# Reshaping a nanobody interface against an addiction module antitoxin

The starting design was a nanobody that sat mainly against the helices of its target, an addiction module antitoxin from Actinomycetes, using all three CDRs and some framework. The structures and binding effects described here were computed, and none has been checked by experiment.

Target sequence: MSSTYRTVFRPEAQAELRKAPRDMALRILVKLTERETDPLGYNTTALVSQPDRRRLRVGDYRVIYTIDEGELTVWVVRVGHRSTVYDT

Starting nanobody: QVQLVESGGGLVQAGGSLRLSCAASGSTSPIIGMGWYRQAPGKQREVVATSNIYGKIKYADSVKGRFTISRDNDKNTVDLQMNNLKPEDTADYYCRATKFDLEYLSVSYWGQGTQVTVSS

Computed backbone of the complex, before any changes:
């Protein structure tokens, strides 16, 4: 783990995170700091229909993000409960 | 505004040990992660070791077994015990803290750095 990524939220994902319970928002942010040094790491999978998107699981929540290797950025696209986060 | 104060750097011979310390002050919200990064001349800054608010610790492969990170969540301090130092560990070492903030979600702060030089 030699490179460090930064995390940036899309406006929709930021709004979604603000609606989550505070303890869940804290857990999600902590897990995202782990992705800054390991963006393909444990508990993430590529989405089948959108393989440039990855899913991070945090309890009953899912964080959908993309990785920009050129800008060393983890872009958070969606945050939501597993039952609704895939409804676009 | 969060301020980070590092200490403990210096000159040491190969095989020696140093202990780095970092204290975060000024935060009104939880510090969700703290860690140590380093940057050698002409190289990108790289992660050395991190510890989060829940106690999860990660190390760079190059330092596993030689370095130990420890964190005190009550004092918002993070220390790095560096043993069996090698010349390739020579770098500026930076403390990083990440604050949870509902308005900005997360904000990272960096210390000014402390130099570690390992002579052969």
């Amino acid at each position: 783990m030699s490179s460090t990524y930064r995390t940036v939220f899309r406006p929709e994902a930021q709004a979604e995170l603000r609606k989550a319970p505070r303890d869940m928002a804290l857990r999600i942010l902590v897990k995202l700091t782990e992705r800054e040094t390991d963006p393909l790491g444990y508990n993430t999978t590529a989405l089948v229909s959108q393989p440039d998107r990855r899913r991070l699981r945090v309890g009953d929540y899912r964080v959908i993000y993309t990785i920009d290797e050129g800008e060393l950025t983890v872009w958070v696209v969606r945050v939501g409960h597993r039952s609704t986060v895939y409804d676009t | 505004q969060v301020q980070l104060v590092e200490s403990g750097g210096g000159l040491v011979q190969a095989g020696g040990s140093l202990r780095l310390s970092c204290a975060a002050s000024g935060s009104t919200s939880p510090i969700i992660g703290m860690g140590w990064y380093r940057q050698a001349p002409g190289k990108q800054r790289e992660v050395v070791a991190t510890s989060n608010i829940y106690g999860k610790i990660k190390y760079a492969d190059s330092v596993k077994g030689r370095f130990t990170i420890s964190r005190d969540n009550d004092k918002n301090t993070v220390d790095l015990q560096m043993n069996n130092l090698k010349p390739e560990d020579t770098a500026d070492y930076y403390c990083r803290a990440t604050k949870f903030d509902l308005e900005y979600l997360s904000v990272s702060y960096w210390g000014q750095g402390t130099q570690v030089t390992v002579s052969s």

Numbering is sequential along each chain, not by an antibody scheme. The binder's I32, Y54 and F100 covered a largely hydrophobic helix face around target L26, L29 and V30, while its L105 reached toward target F9 and L17. Binder K56, K58 and R96 formed salt bridges with target E34, D38 and E36, respectively.

## The hydrophobic helix face and its acidic edge

Round 1 combined K56L and K58R in CDR2 with F100Y in CDR3. The lysines had paired with target E34 and D38, and F100 had rested on target L26 and L29. The variant was predicted to bind worse than the start. It could not be placed reliably, though leucine could not have kept the E34 salt bridge, which may have contributed.

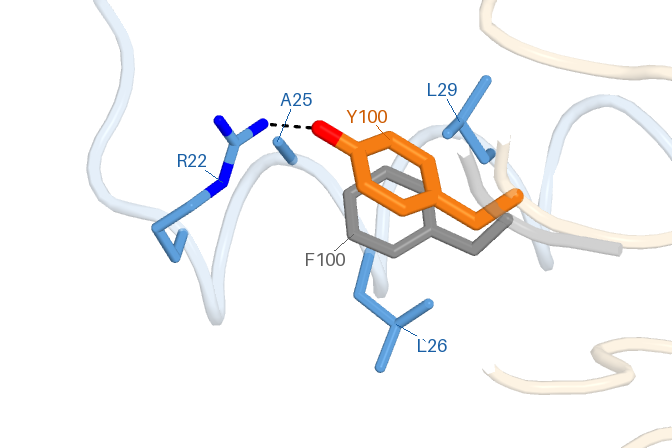
F100Y near target L26 and L29, with the old side chain gray, the new one orange and target residues blue. Only one of the repeated predictions is pictured each time, with dashes for its possible hydrogen bonds; the discussion ignores those that don't recur across predictions.

Round 2 tried I32F, N52F and F100Q. I32 in CDR1 had shared target L26 and L29 with F100, while N52 had touched target V30 and hydrogen-bonded to E34. By the model, binding became less likely. No dependable pose emerged, but removing a hydrogen-bonding group and making a hydrophobic contact polar were both plausible costs.

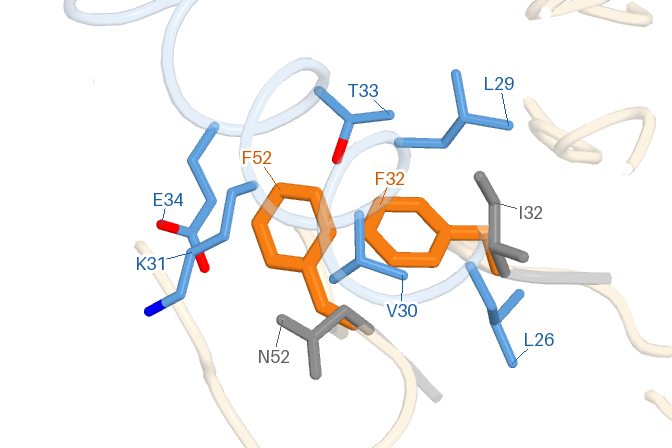
I32F and N52F laid onto the earlier pose, near target L26, L29, V30 and E34.

Round 3 made I32V, Y54H and R96K. I32 had lain on the helix face, Y54 against target R27 and V30, and R96 beside target E36. Predicted binding was worse, and the pose was uncertain. All three replacements were smaller, so they may have fallen short of their partners.

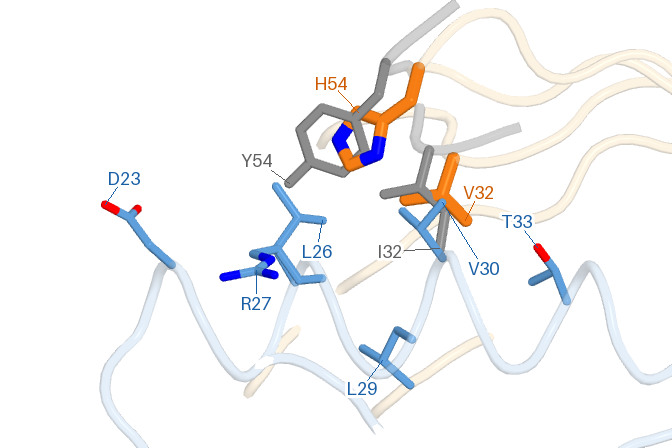
I32V and Y54H beside target L26, R27, L29 and V30.

Round 4 tested I32Y alone, replacing the side chain on target L26, L29 and V30. The model made this design less likely to bind and gave it no clear placement. A rigid ring ending in a hydroxyl may have suited that aliphatic patch poorly.

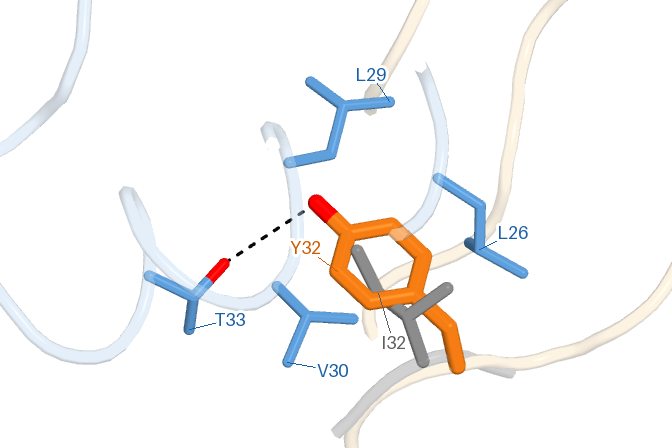
I32Y beside target L26, L29, V30 and T33.

Round 5 joined I32W and Y54M, both on the helix face, with L105Y, where leucine had contacted target F9, Q14, L17 and L29. Predicted binding was about unchanged, so the start remained the running best. The nanobody shifted: W32 lay on target L26 and L29, M54 on V30 and Y105 on V8. Binder Y104 gained a backbone hydrogen bond with target F9, perhaps offsetting losses such as the D38 salt bridge. Position 32 could therefore hold a large ring, at least in this altered pose.

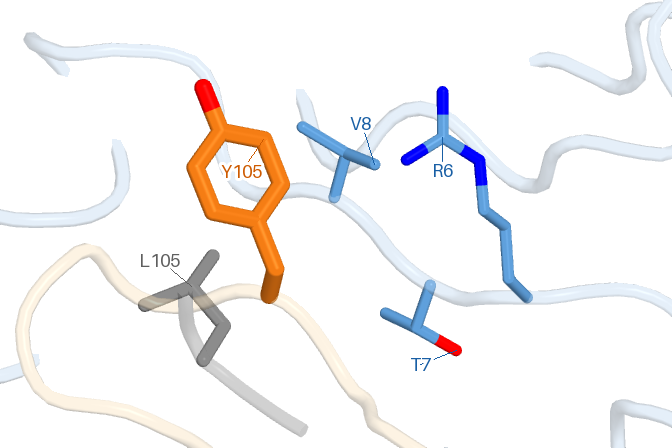
L105Y near target R6, T7 and V8, with the old binder laid onto the new pose.

## CDR3 between the strand and the helices

Round 6 introduced S106L, where serine had only grazed target L29. This design was predicted to bind far better and became the running best. Leucine spanned from T7 on the target's strand to L29 and T33 on its helix, probably burying surface that the small, polar serine had left uncovered. The gain came even though binder K58, F100 and L105 lost their contacts with target D38, L26 and L29, respectively.

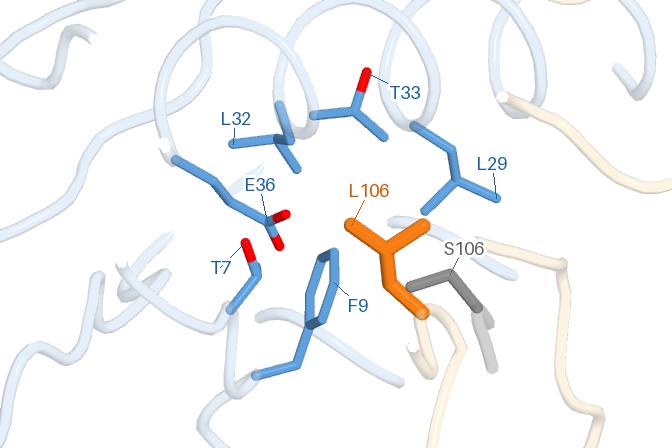
S106L among target T7, F9, L29 and T33.

Round 7 applied R96A, L102V and S108D. R96 had held target E36 and the backbone of Y5, the L102 backbone had hydrogen-bonded to target R18, and S108 had brushed target E36. Binding was far less likely, by the model, and no reliable pose was found. Removing a positive charge while adding a negative one near E36 could have turned attraction into repulsion.

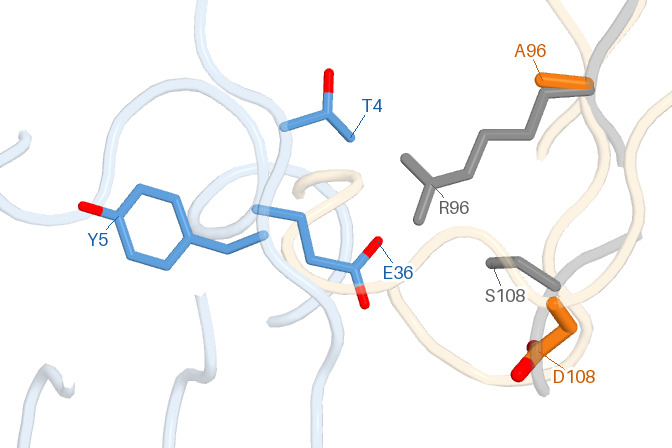
R96A and S108D laid onto the earlier pose, near target T4, Y5 and E36.

Round 8 brought Y54F, L102Y and L105M. Y54 had covered target L26, R27 and V30, L102 had bonded to target R18, and L105 had touched target F9, Q14 and L17. The variant was about as likely to bind, by the model, and was not kept. All those contacts survived, suggesting that the Y54 hydroxyl was dispensable and that the backbone bond at 102 could tolerate another side chain.

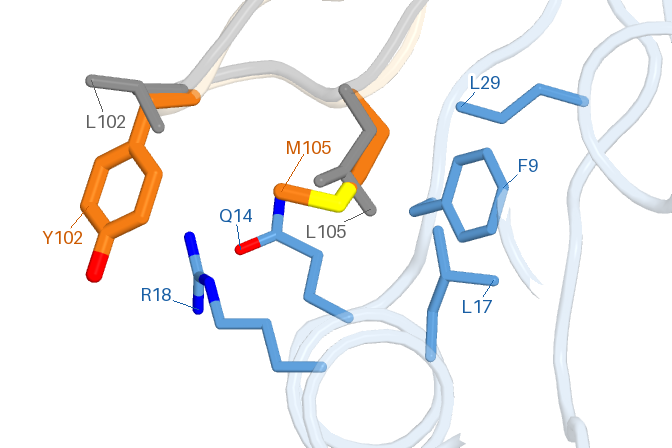
L105M and L102Y near target F9, Q14, L17 and R18.

Round 9 combined G33N, T98I and L105F. Binder G33 had lacked a steady partner, T98 had touched target T33, and L105 had sat against target F9, Q14 and L17. Predicted binding was better, and all three changes were carried forward. Binder N33 hydrogen-bonded to target T33, I98 stayed against that same threonine, and F105 extended to target R18. Binder K58 also picked up target E34. Either the new polar contacts or the broader packing could have helped.

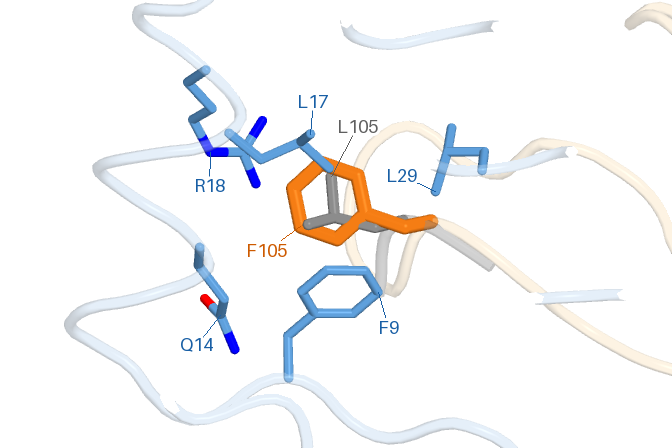
L105F among target F9, Q14, L17, R18 and L29.

Round 10 made N33G, L102I and L106V. Binder N33 and L102 had hydrogen-bonded to target T33 and R18, and L106 had bridged target T7, L29 and T33. The result was predicted to bind far worse. Both hydrogen bonds disappeared, and valine reached only T33. It was probably too short to span the gap, though its share of the loss could not be separated.

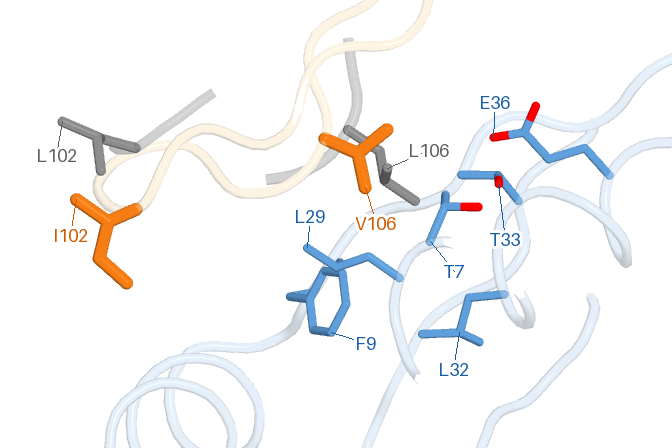
L106V and L102I, with target T7, F9, L29 and T33.

## Around target V30 and the F9 patch

Round 11 tried I32L, N52T and S108A. I32 had contacted target L26, L29 and V30, N52 had leaned on V30, and S108 had no lasting contact. The model rated this design more likely to bind, making it the running best. Binder L32 traded target L26 for T33, T52 touched target V30 and E34, and K58 returned from target E34 to D38. A108 remained free, so a closer fit along the helix seemed the likelier explanation.

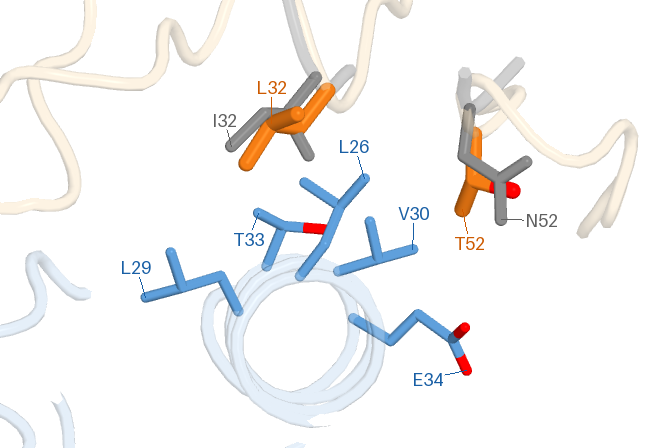
I32L and N52T beside target L29, V30, T33 and E34.

Round 12 introduced T52G, L102I and F105A. T52 had met target V30 and E34, L102 had bonded to target R18, and F105 had nestled among target F9, Q14, L17, R18 and L29. Predicted binding worsened. G52 and I102 made no steady contacts, and A105 touched only target V8. Binder F100 moved onto target F9 and L17, apparently without making up for the lost packing and the broken salt bridges to E34 and D38.

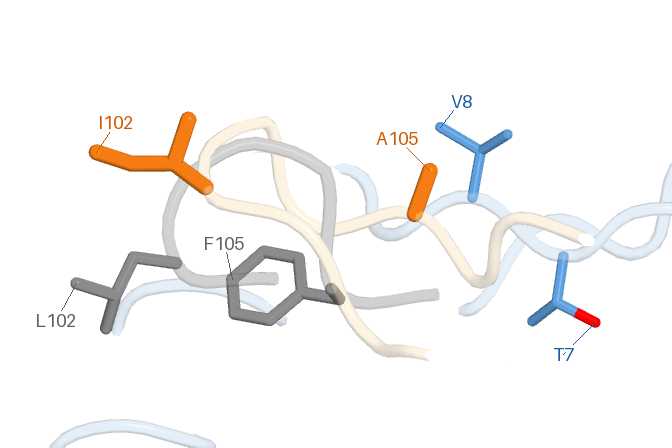
F105A and L102I with target T7 and V8, the old binder laid onto the new pose.

Round 13 tested Y104F, at a residue that had only skimmed target F9. Predicted binding stayed about level, and the change was not kept. Phenylalanine made the same marginal contact, so the hydroxyl probably contributed little.

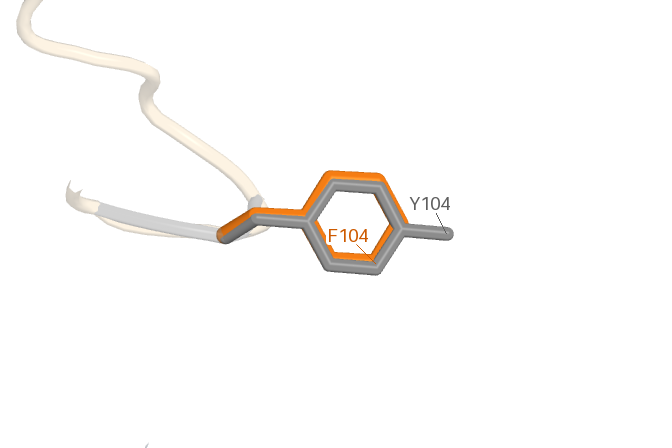
Y104F, with no target residue close enough to be drawn.

Round 14 made F105M alone, replacing the ring in the target's F9 patch. By the model, binding was about equally likely, and F105 stayed. Methionine kept target F9, Q14 and L17 but not R18 or L29, while binder E103 regained a backbone hydrogen bond to target Q14. A sizeable hydrophobic side chain seemed to suffice without being aromatic.

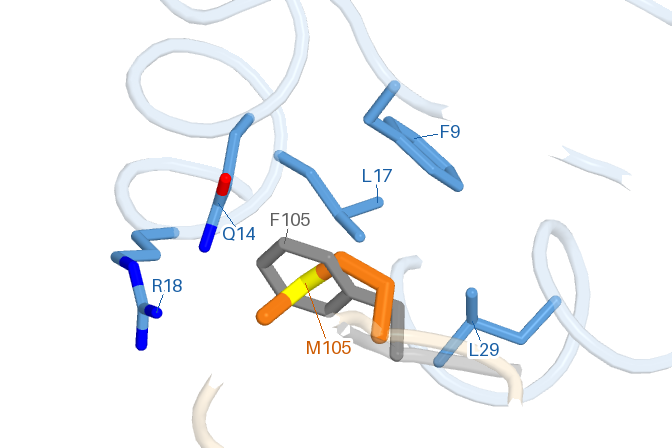
F105M among target F9, Q14, L17, R18 and L29.

## The CDR2 tip and the contacts near target E36

Round 15 combined I53L, Y54S and I98T. I53 had lightly touched target V30, Y54 had covered target L26, R27 and V30, and I98 had rested on target T33. This variant was predicted to bind worse. L53 and S54 only grazed V30, while T98 added a hydrogen bond to target E36 and R96 lost its bond to target Y5. Losing the ring's packing may have outweighed the new bond.

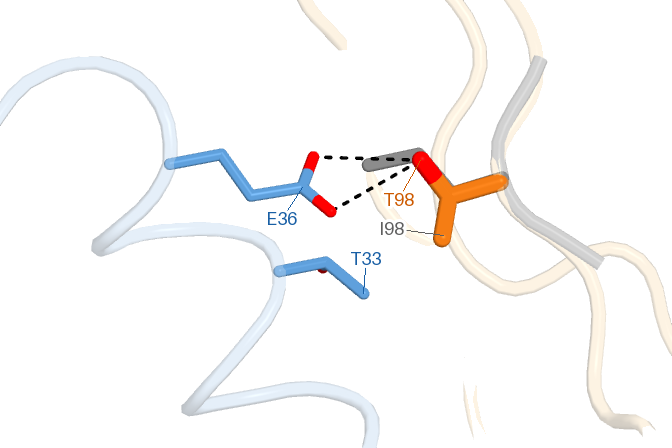
I98T beside target T33 and E36.

Round 16 applied T52S, R96Y and F105N. T52 had touched target V30 and E34, R96 had engaged target T4, Y5 and E36, and F105 had filled the F9 patch. The model judged binding far less likely and offered no trustworthy pose. Tyrosine could not supply the salt bridge and asparagine was a polar substitute for a hydrophobic ring, so either could have been costly.

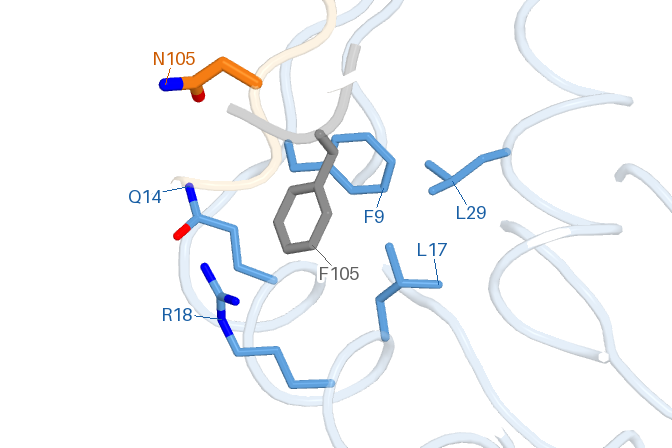
F105N laid onto the earlier pose, near target F9, Q14, L17 and R18.

Round 17 tested I53E, where isoleucine had just reached target V30. Predicted binding was worse. Glutamate remained at the margin, but neighboring Y54 lost target L26 and R27. The added charge may have unsettled the loop, although the contacts did not show how.

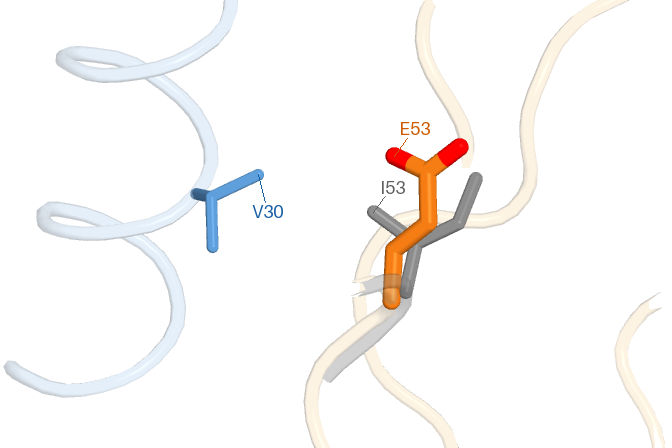
I53E beside target V30.

## What this target wants from a binder

The overall best design came from round 11 and was predicted to bind far better than the start, with a confidently modeled interface. It carried I32L, G33N, N52T, T98I, L105F, S106L and S108A.

Final nanobody: QVQLVESGGGLVQAGGSLRLSCAASGSTSPILNMGWYRQAPGKQREVVATSTIYGKIKYADSVKGRFTISRDNDKNTVDLQMNNLKPEDTADYYCRAIKFDLEYFLVAYWGQGTQVTVSS

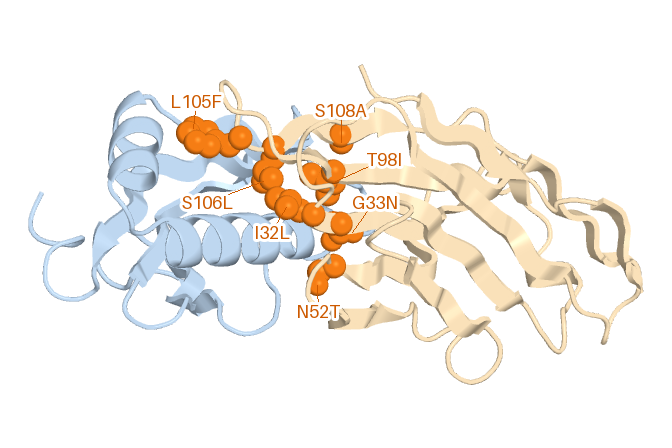
The final complex, with the target pale blue, the binder pale orange and side chains that differ from the start as orange spheres.

The predictions most clearly favored leucine at binder position 106, linking target T7 to L29 and T33. They also favored a substantial hydrophobic residue at 105, either phenylalanine or methionine. Along the helix, the preferred binder set was L32, T52, I98, a hydrogen-bonding N33 and an aromatic ring at 54, although that evidence came from combined changes. Around this core, binder R96, K56 and K58 supplied positive charges for target E36, E34 and D38.

The predictions disfavored tyrosine at binder position 32 and glutamate at 53, each tested alone. With less certainty, they argued against shrinking 54 or 106, placing small side chains at 105, using β-branched residues at 102, replacing R96, or adding negative charge near target E36.